# Side-chain replacements in a minibinder against NATD1

An aspartate on a strand of Protein NATD1 met both a lysine and a tyrosine of the starting design, a 65-residue minibinder that laid two helices across the target's strands. All structures were computed rather than measured, as was every judgment that a replacement strengthened, weakened or preserved binding.

Target sequence: MAQAAQINVLDISTRLRVEHDKKRRQFSIRLNGSHDKAVLLYEYVGKKTVDLQHTEVPEAYRGREIAKHLAKAAMDFVVEEDLKAHLTCWYIQKFVKENPHPQYLERILH

Starting binder: QFYYRVYFDSEDDREEFERFYREKRRIYRRYIEDEERLVEHIIRAYRRYAYVRKGPDFPFRVERQ

Folding the sequences together gives this model.
């Protein structure tokens, strides 16, 4: 009983693998064997400065909390690479407001 | 004056591009001093955005004059 609900918490997380393609400057999640991807695009605007530009989740997959995994991966990347970031994507602005970790906040440019 | 011509099939697409362009220009000009590089960077950024948002068949044509 509790075993079924509890053992699948991690399985749900592992199905939403965030891939980071540094050459294409995007984070993506493949949506279960389809051609559909959820993506977050970014641009370098300076040597150590990025613009987190756009998040797109296909309509059929909206409402499943997919975009938050992309936003987290992007903010973790900004922290790990010692970058500063403009957040022109409204979703990632929302994500940071809901997850106001000091290490994220200190990286954000206005 | 430099001349890039951008073509759109609808007024809505043109307005979206202009909004995108103004937003990016306001930010990116702080980092990119050369006007031609700045414009080209924003155009490339829009092409990536449009591919994702509008699909691979979206016609986005740009001509340098």
């Amino acid at each position: 009983m509790a075993q079924a609900a509890q053992i699948n918490v991690l399985d749900i997380s592992t199905r939403l693998r965030v891939e980071h393609d540094k050459k294409r400057r995007q984070f993506s999640i493949r949506l279960n064997g389809s051609h559909d991807k959820a993506v977050l695009l970014y641009e370098y605007v300076g040597k150590k400065t990025v613009d987190l530009q756009h998040t797109e989740v296909p309509e059929a997959y909206r409402g499943r909390e997919i975009a938050k995994h992309l936003a987290k991966a992007a903010m973790d990347f900004v922290v790990e690479e010692d970058l500063k970031a403009h957040l022109t994507c409204w979703y990632i602005q929302k994500f940071v407001k809901e997850n106001p970790h000091p290490q994220y906040l200190e990286r954000i440019l206005h | 004056q430099f001349y890039y011509r951008v073509y759109f099939d609808s007024e809505d697409d043109r307005e979206e591009f202009e909004r995108f362009y103004r937003e990016k220009r306001r930010i990116y000009r702080r980092y990119i001093e050369d006007e031609e590089r700045l414009v080209e960077h924003i155009i490339r950024a829009y092409r990536r955005y449009a591919y994702v948002r509008k699909g691979p068949d979206f016609p986005f044509r740009v001509e340098r004059q």

Binder helix 1 covered that aspartate, D51, along with target V45, H86 and T88, while helix 2 ran past target E43, H54 and E56. Each variant was made from the reference, the best design up to that point, and compared with it.

## Charged and polar contacts on the two helices

The R48K replacement altered a helix 2 arginine that hydrogen-bonded to the backbone of target R24, R25 and Y42, formed a salt bridge with E43 and lay against the like-charged R25. In this variant, predicted recognition of the target was poorer than in the reference. Lysine kept the backbone bonds and the salt bridge, but its packing moved from R25 to target L41, and binder A45 lost a backbone hydrogen bond to target Q53. Arginine's shape may therefore have mattered as well as its charge.

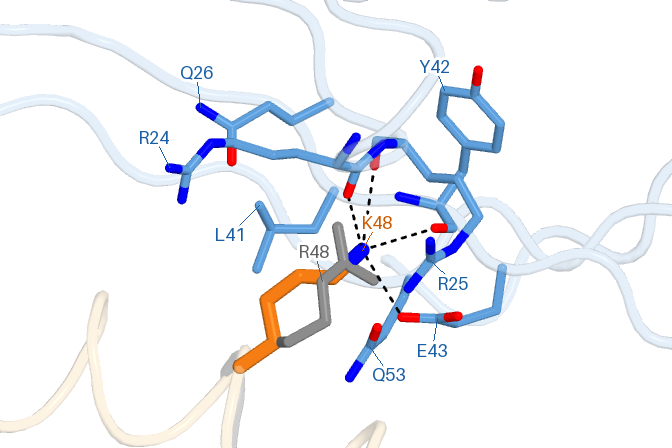
R48K is shown with the old side chain in gray, the new one in orange and target residues, including R24, R25, Y42 and E43, in blue. Each close-up shows one of several predicted models, with close polar atoms joined by dashes; the text goes by what most predictions agree on, which may be fewer bonds.

On helix 1, Y31R replaced a tyrosine that rested against target V45, T49 and H86 and hydrogen-bonded to H86. For the binder carrying it, modelled association was strongly disfavored relative to the reference. The variant could not be placed reliably on the target. A flexible, charged chain was probably a poor substitute for a ring on this partly nonpolar patch.

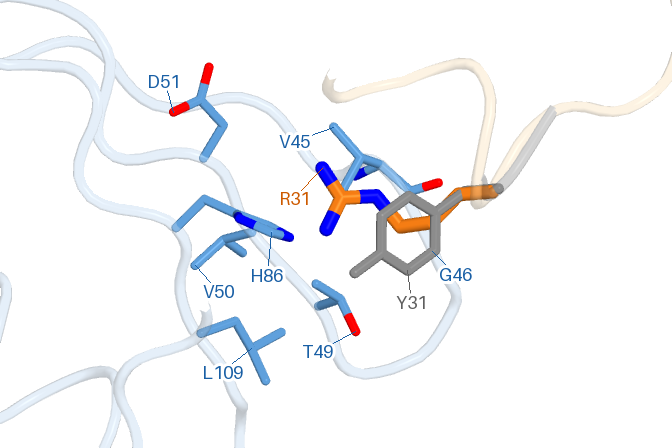
Y31R is overlaid on the earlier design's pose beside target V45, T49 and H86.

K24T shortened a helix 1 lysine that formed a salt bridge with target D51, touched Q53 and hydrogen-bonded to T88. It lowered the binder's predicted affinity sharply. No dependable binding arrangement emerged, plausibly because threonine had neither the charge nor the reach to pair with D51.

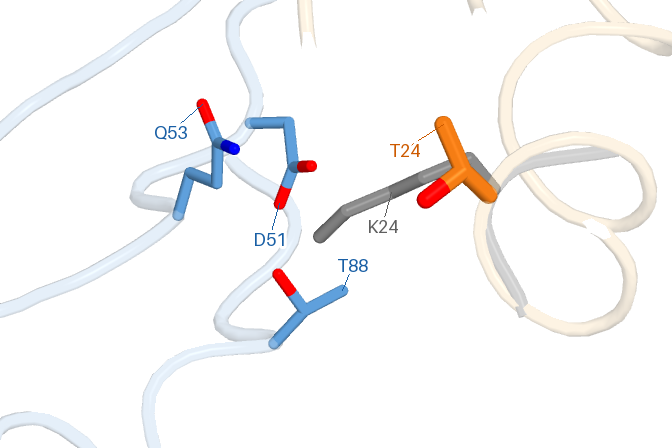
K24T is superimposed on the earlier design's pose near target D51, Q53 and T88.

R53M changed a helix 2 arginine that paired with target E56 while lying near the positive R62. After this replacement, the binder showed a large loss in computed affinity relative to the reference. Its position on the target was uncertain, but forfeiting the salt bridge presumably outweighed any relief of repulsion from R62.

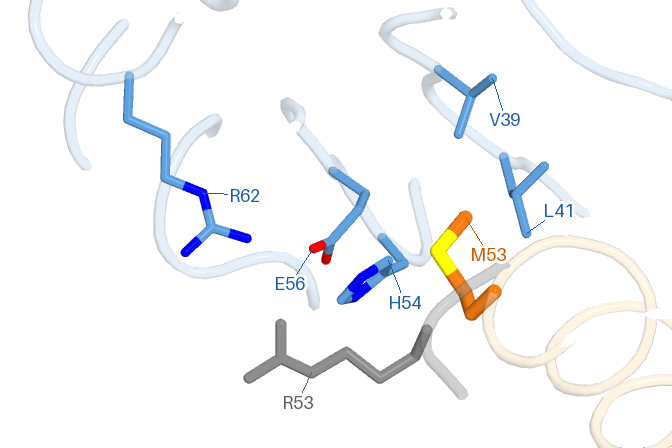
R53M is shown with target H54, E56 and R62.

Y31E put an acidic side chain in place of the binder tyrosine that contacted target V45, T49 and H86. The change seemed to hurt predicted binding severely, and no trustworthy complex was obtained. Since both charges fared badly here, the missing tyrosine was a likelier cause than the sign of the charge.

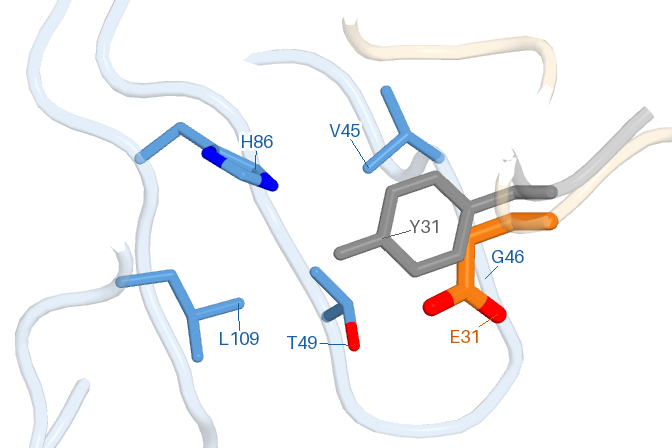
Y31E appears beside target V45, T49, H86 and L109.

R53P introduced proline where the binder's arginine bridged to target E56. In this variant, modelled recognition was far poorer than in the reference, and the binding geometry was unresolved. Like methionine, proline could not supply the salt bridge, and it may also have distorted helix 2.

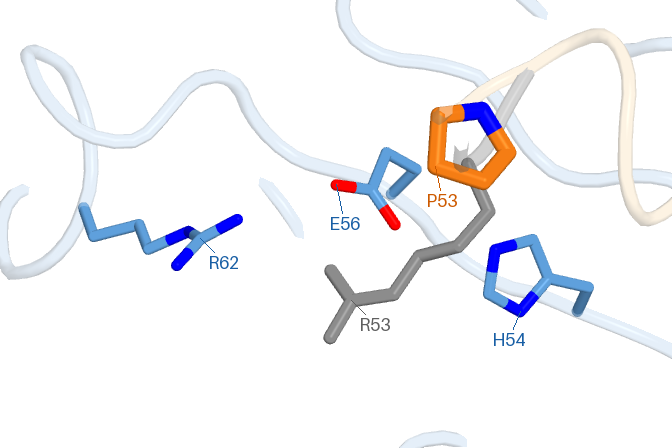
R53P is drawn near target H54, E56 and R62.

H41V replaced a helix 2 histidine that hydrogen-bonded to the backbone of target Y44. For this binder, association was predicted to be heavily disfavored relative to the reference. With no reliable placement, there were no contacts to explain the result. Valine, which is short, branched near the backbone and poorly suited to helices, may have given up the bond with nothing in return.

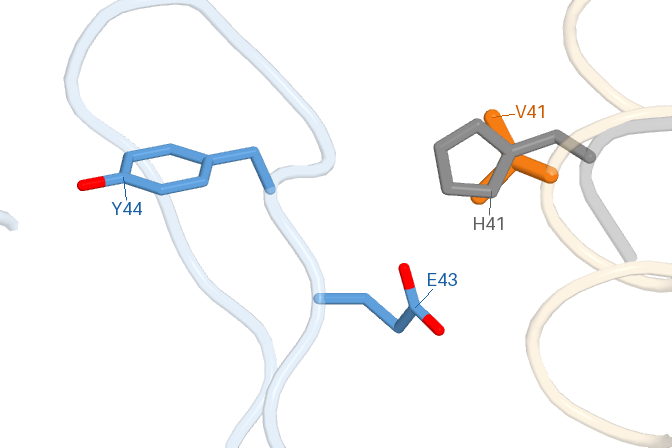
H41V is shown next to target E43 and Y44.

## Packing around target T88, E43 and H86

E23F exchanged a helix 1 glutamate lying against target T88 for phenylalanine. It raised predicted affinity, and the variant succeeded the starting design as the reference. F23 still touched T88, while binder H41 gained a hydrogen bond to target E43 and binder F20 lost contact with target Q53. The ring probably suited the threonine's methyl group better than a charged side chain had.

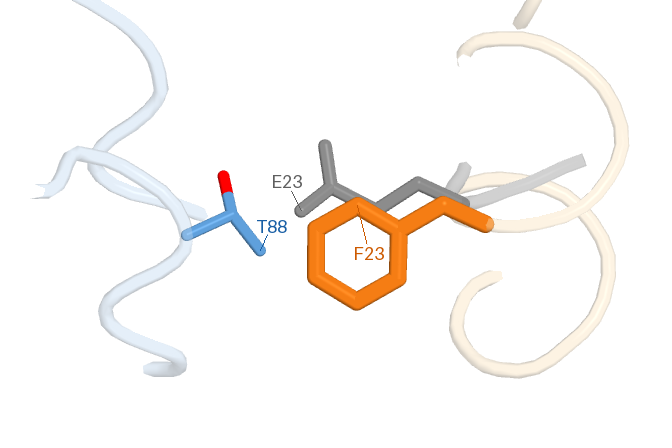
E23F is shown against target T88.

With F23 retained, A45L enlarged a helix 2 alanine that touched target E43 and made a backbone hydrogen bond to Q53. The binder then showed a steep loss in predicted affinity relative to the reference. Leucine still touched E43, but the Q53 bond disappeared, as did the bonds from binder H41 to target E43 and Y44 and the packing of binder R48 against target R25. The added bulk may have pushed helix 2 out of position.

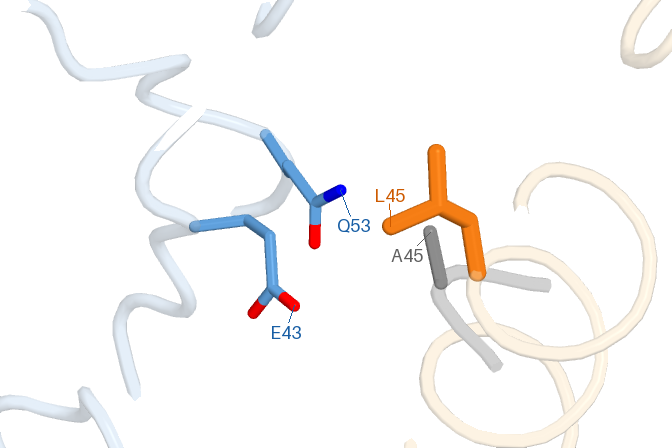
A45L appears with target E43 and Q53.

H41L replaced the binder histidine that now hydrogen-bonded to both target E43 and the Y44 backbone. The change seemed to help modelled binding and was carried forward alongside E23F. Leucine traded those bonds for packing against target E43 and V45. Binder R44 also gained a salt bridge with E43, which binder A45 no longer touched. Leucine's longer reach and greater helix preference could explain the contrast with valine, although valine had been tried without F23.

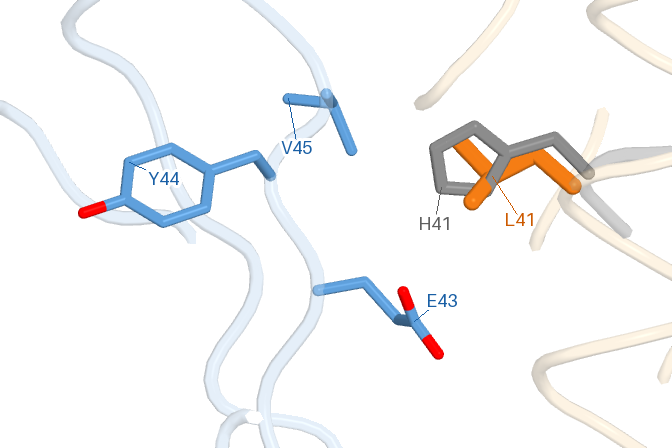
H41L is drawn beside target E43, Y44 and V45.

Y31F removed only the hydroxyl from the binder tyrosine that lay on target V45, T49 and H86 and hydrogen-bonded to H86. In this variant, predicted recognition was much poorer than in the reference. The ring kept its packing partners and added target L109, but the hydrogen bond was gone. Together with the charged replacements, this suggested that the site needed both the ring and its hydroxyl.

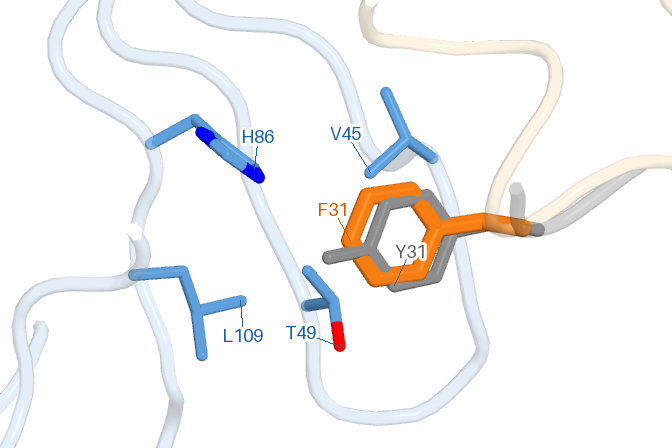
Y31F is shown among target V45, T49, H86 and L109.

## The periphery and the helical binding face

Y3P/Y4F/R25Y/R29S altered binder positions in a loop (3), strand 1 (4) and helix 1 (25 and 29), none in sustained contact with the target. For the binder carrying this set, computed association was favored over the reference, and all four replacements were kept. The new residues made no lasting contact either. Elsewhere, binder Y28 gained a hydrogen bond to target Q53, while binder L41 lost its packing against target V45, A45 its bond to target Q53, and R48 its salt bridge with target E43. These shifts did not clearly explain the gain, and no single replacement could be credited.

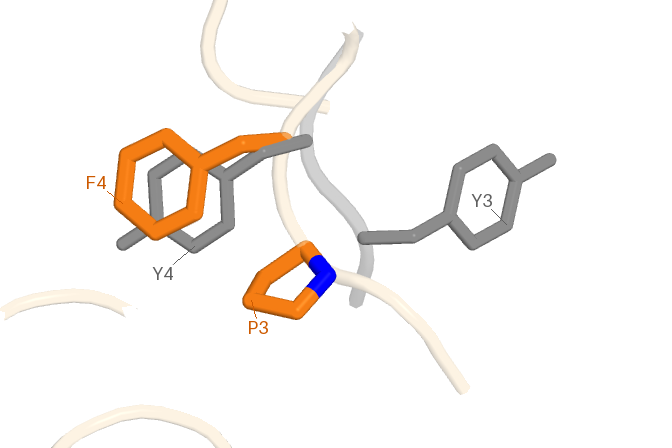
Y3P and Y4F are shown, with no target residue near enough to draw.

D9E lengthened an acidic binder loop residue that had no stable target partner. It left predicted affinity about unchanged and was not adopted. The glutamate likewise stayed out of the interface, consistent with a mild change at a peripheral position.

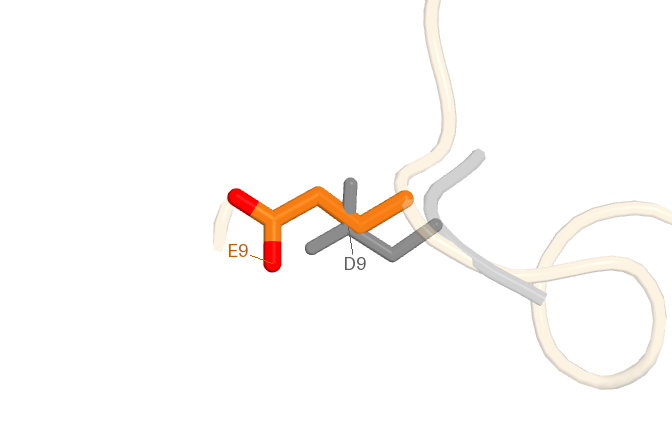
D9E is shown without target residues, none being nearby.

P3Y/F23E/Y25R/L41H restored four starting residues. Binder F23 had touched target T88 and binder L41 target E43, whereas P3 and Y25 had no regular partners. After these replacements, the binder showed a large loss in expected affinity relative to the reference. E23 still touched T88, H41 regained its bond to the target Y44 backbone, and some of the original packing on target Q53 and E43 returned. However, binder Y28 lost its bond to Q53, and binder R44 lost both its E43 salt bridge and its proximity to target R25. The result fitted the earlier individual gains from E23F and H41L, though the contributions were not separable here.

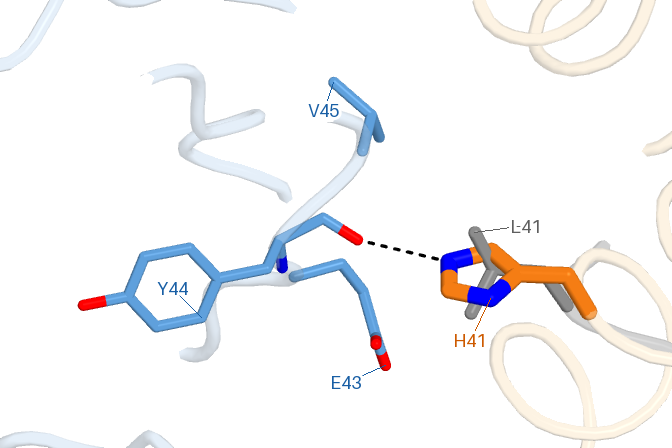
L41H, one of the combined replacements, appears with target E43, Y44 and V45.

D12E extended a helix 1 aspartate that made no persistent target contact. The change seemed to do little to predicted binding, so the reference stood. E12 also remained unengaged. Binder L41, A45 and R48 recovered contacts with target V45, Q53 and R25, respectively, and binder Y28 lost its Q53 bond, shifts that may have been minor or offsetting.

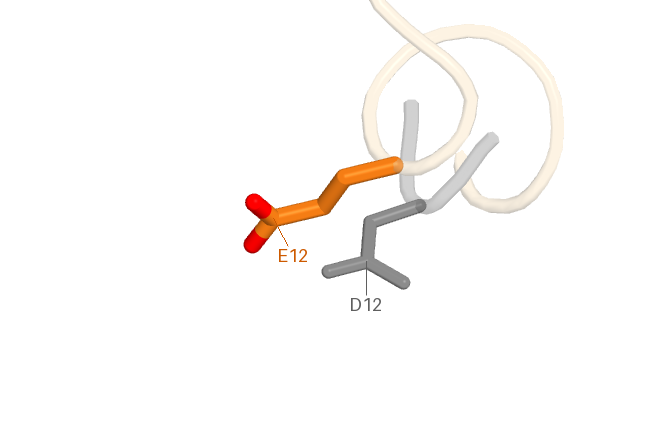
D12E is shown with no target residue within drawing range.

K24N/Y28Q/Y31R/R53K changed both helices. Binder K24 had engaged target D51 and T88; Y28 had contacted V45 and hydrogen-bonded to D51 and Q53; Y31 had covered V45, T49 and H86; and R53 had paired with E56. For this binder, modelled recognition was far poorer than in the reference, and no credible placement was found. Y31R alone had been very damaging in the starting design, so the cost of the other replacements could not be judged.

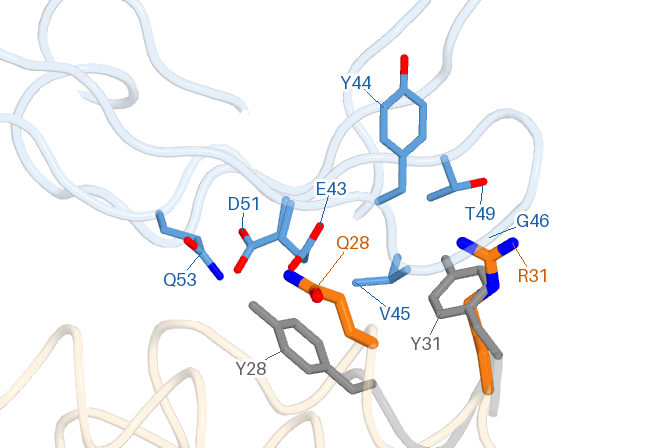
Y31R and Y28Q are overlaid on the earlier design's pose near target V45, T49, D51 and Q53.

## The interface as a whole

The best design carried Y3P/Y4F/E23F/R25Y/R29S/H41L. It was predicted to bind far better than the starting design, and its interface was modelled with confidence.

Final binder: QFPFRVYFDSEDDREEFERFYRFKYRIYSRYIEDEERLVELIIRAYRRYAYVRKGPDFPFRVERQ

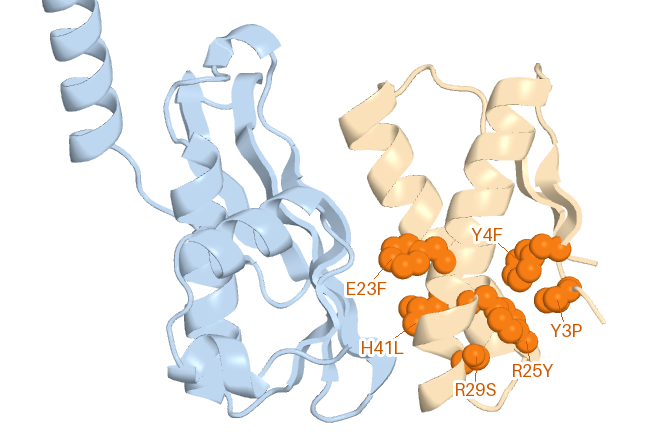
The final complex is shown with the target in pale blue, the binder in pale orange and side chains that differ from the start as orange spheres.

On binder helix 1, the predictions favored phenylalanine at 23 against target T88, lysine at 24 reaching D51 and T88, and tyrosine at 31, combining ring packing with a hydrogen bond to H86. Binder I27, Y28 and R30 also contacted the target but were never varied alone.

On helix 2, they favored leucine at 41 against target E43, a small residue at 45, arginine at 48 bonding to the target backbone, and arginine at 53 opposite E56. Binder R44, Y49 and V52 completed this face, although their alternatives went untested.

The predictions argued against removing the ring or hydroxyl at binder position 31, giving up the salt bridges at 24 and 53, adding bulk at 45, or using valine at 41 or lysine at 48. Overall, they favored nonpolar packing at 23 and 41, with the polar contacts to target D51, E56 and H86 left intact.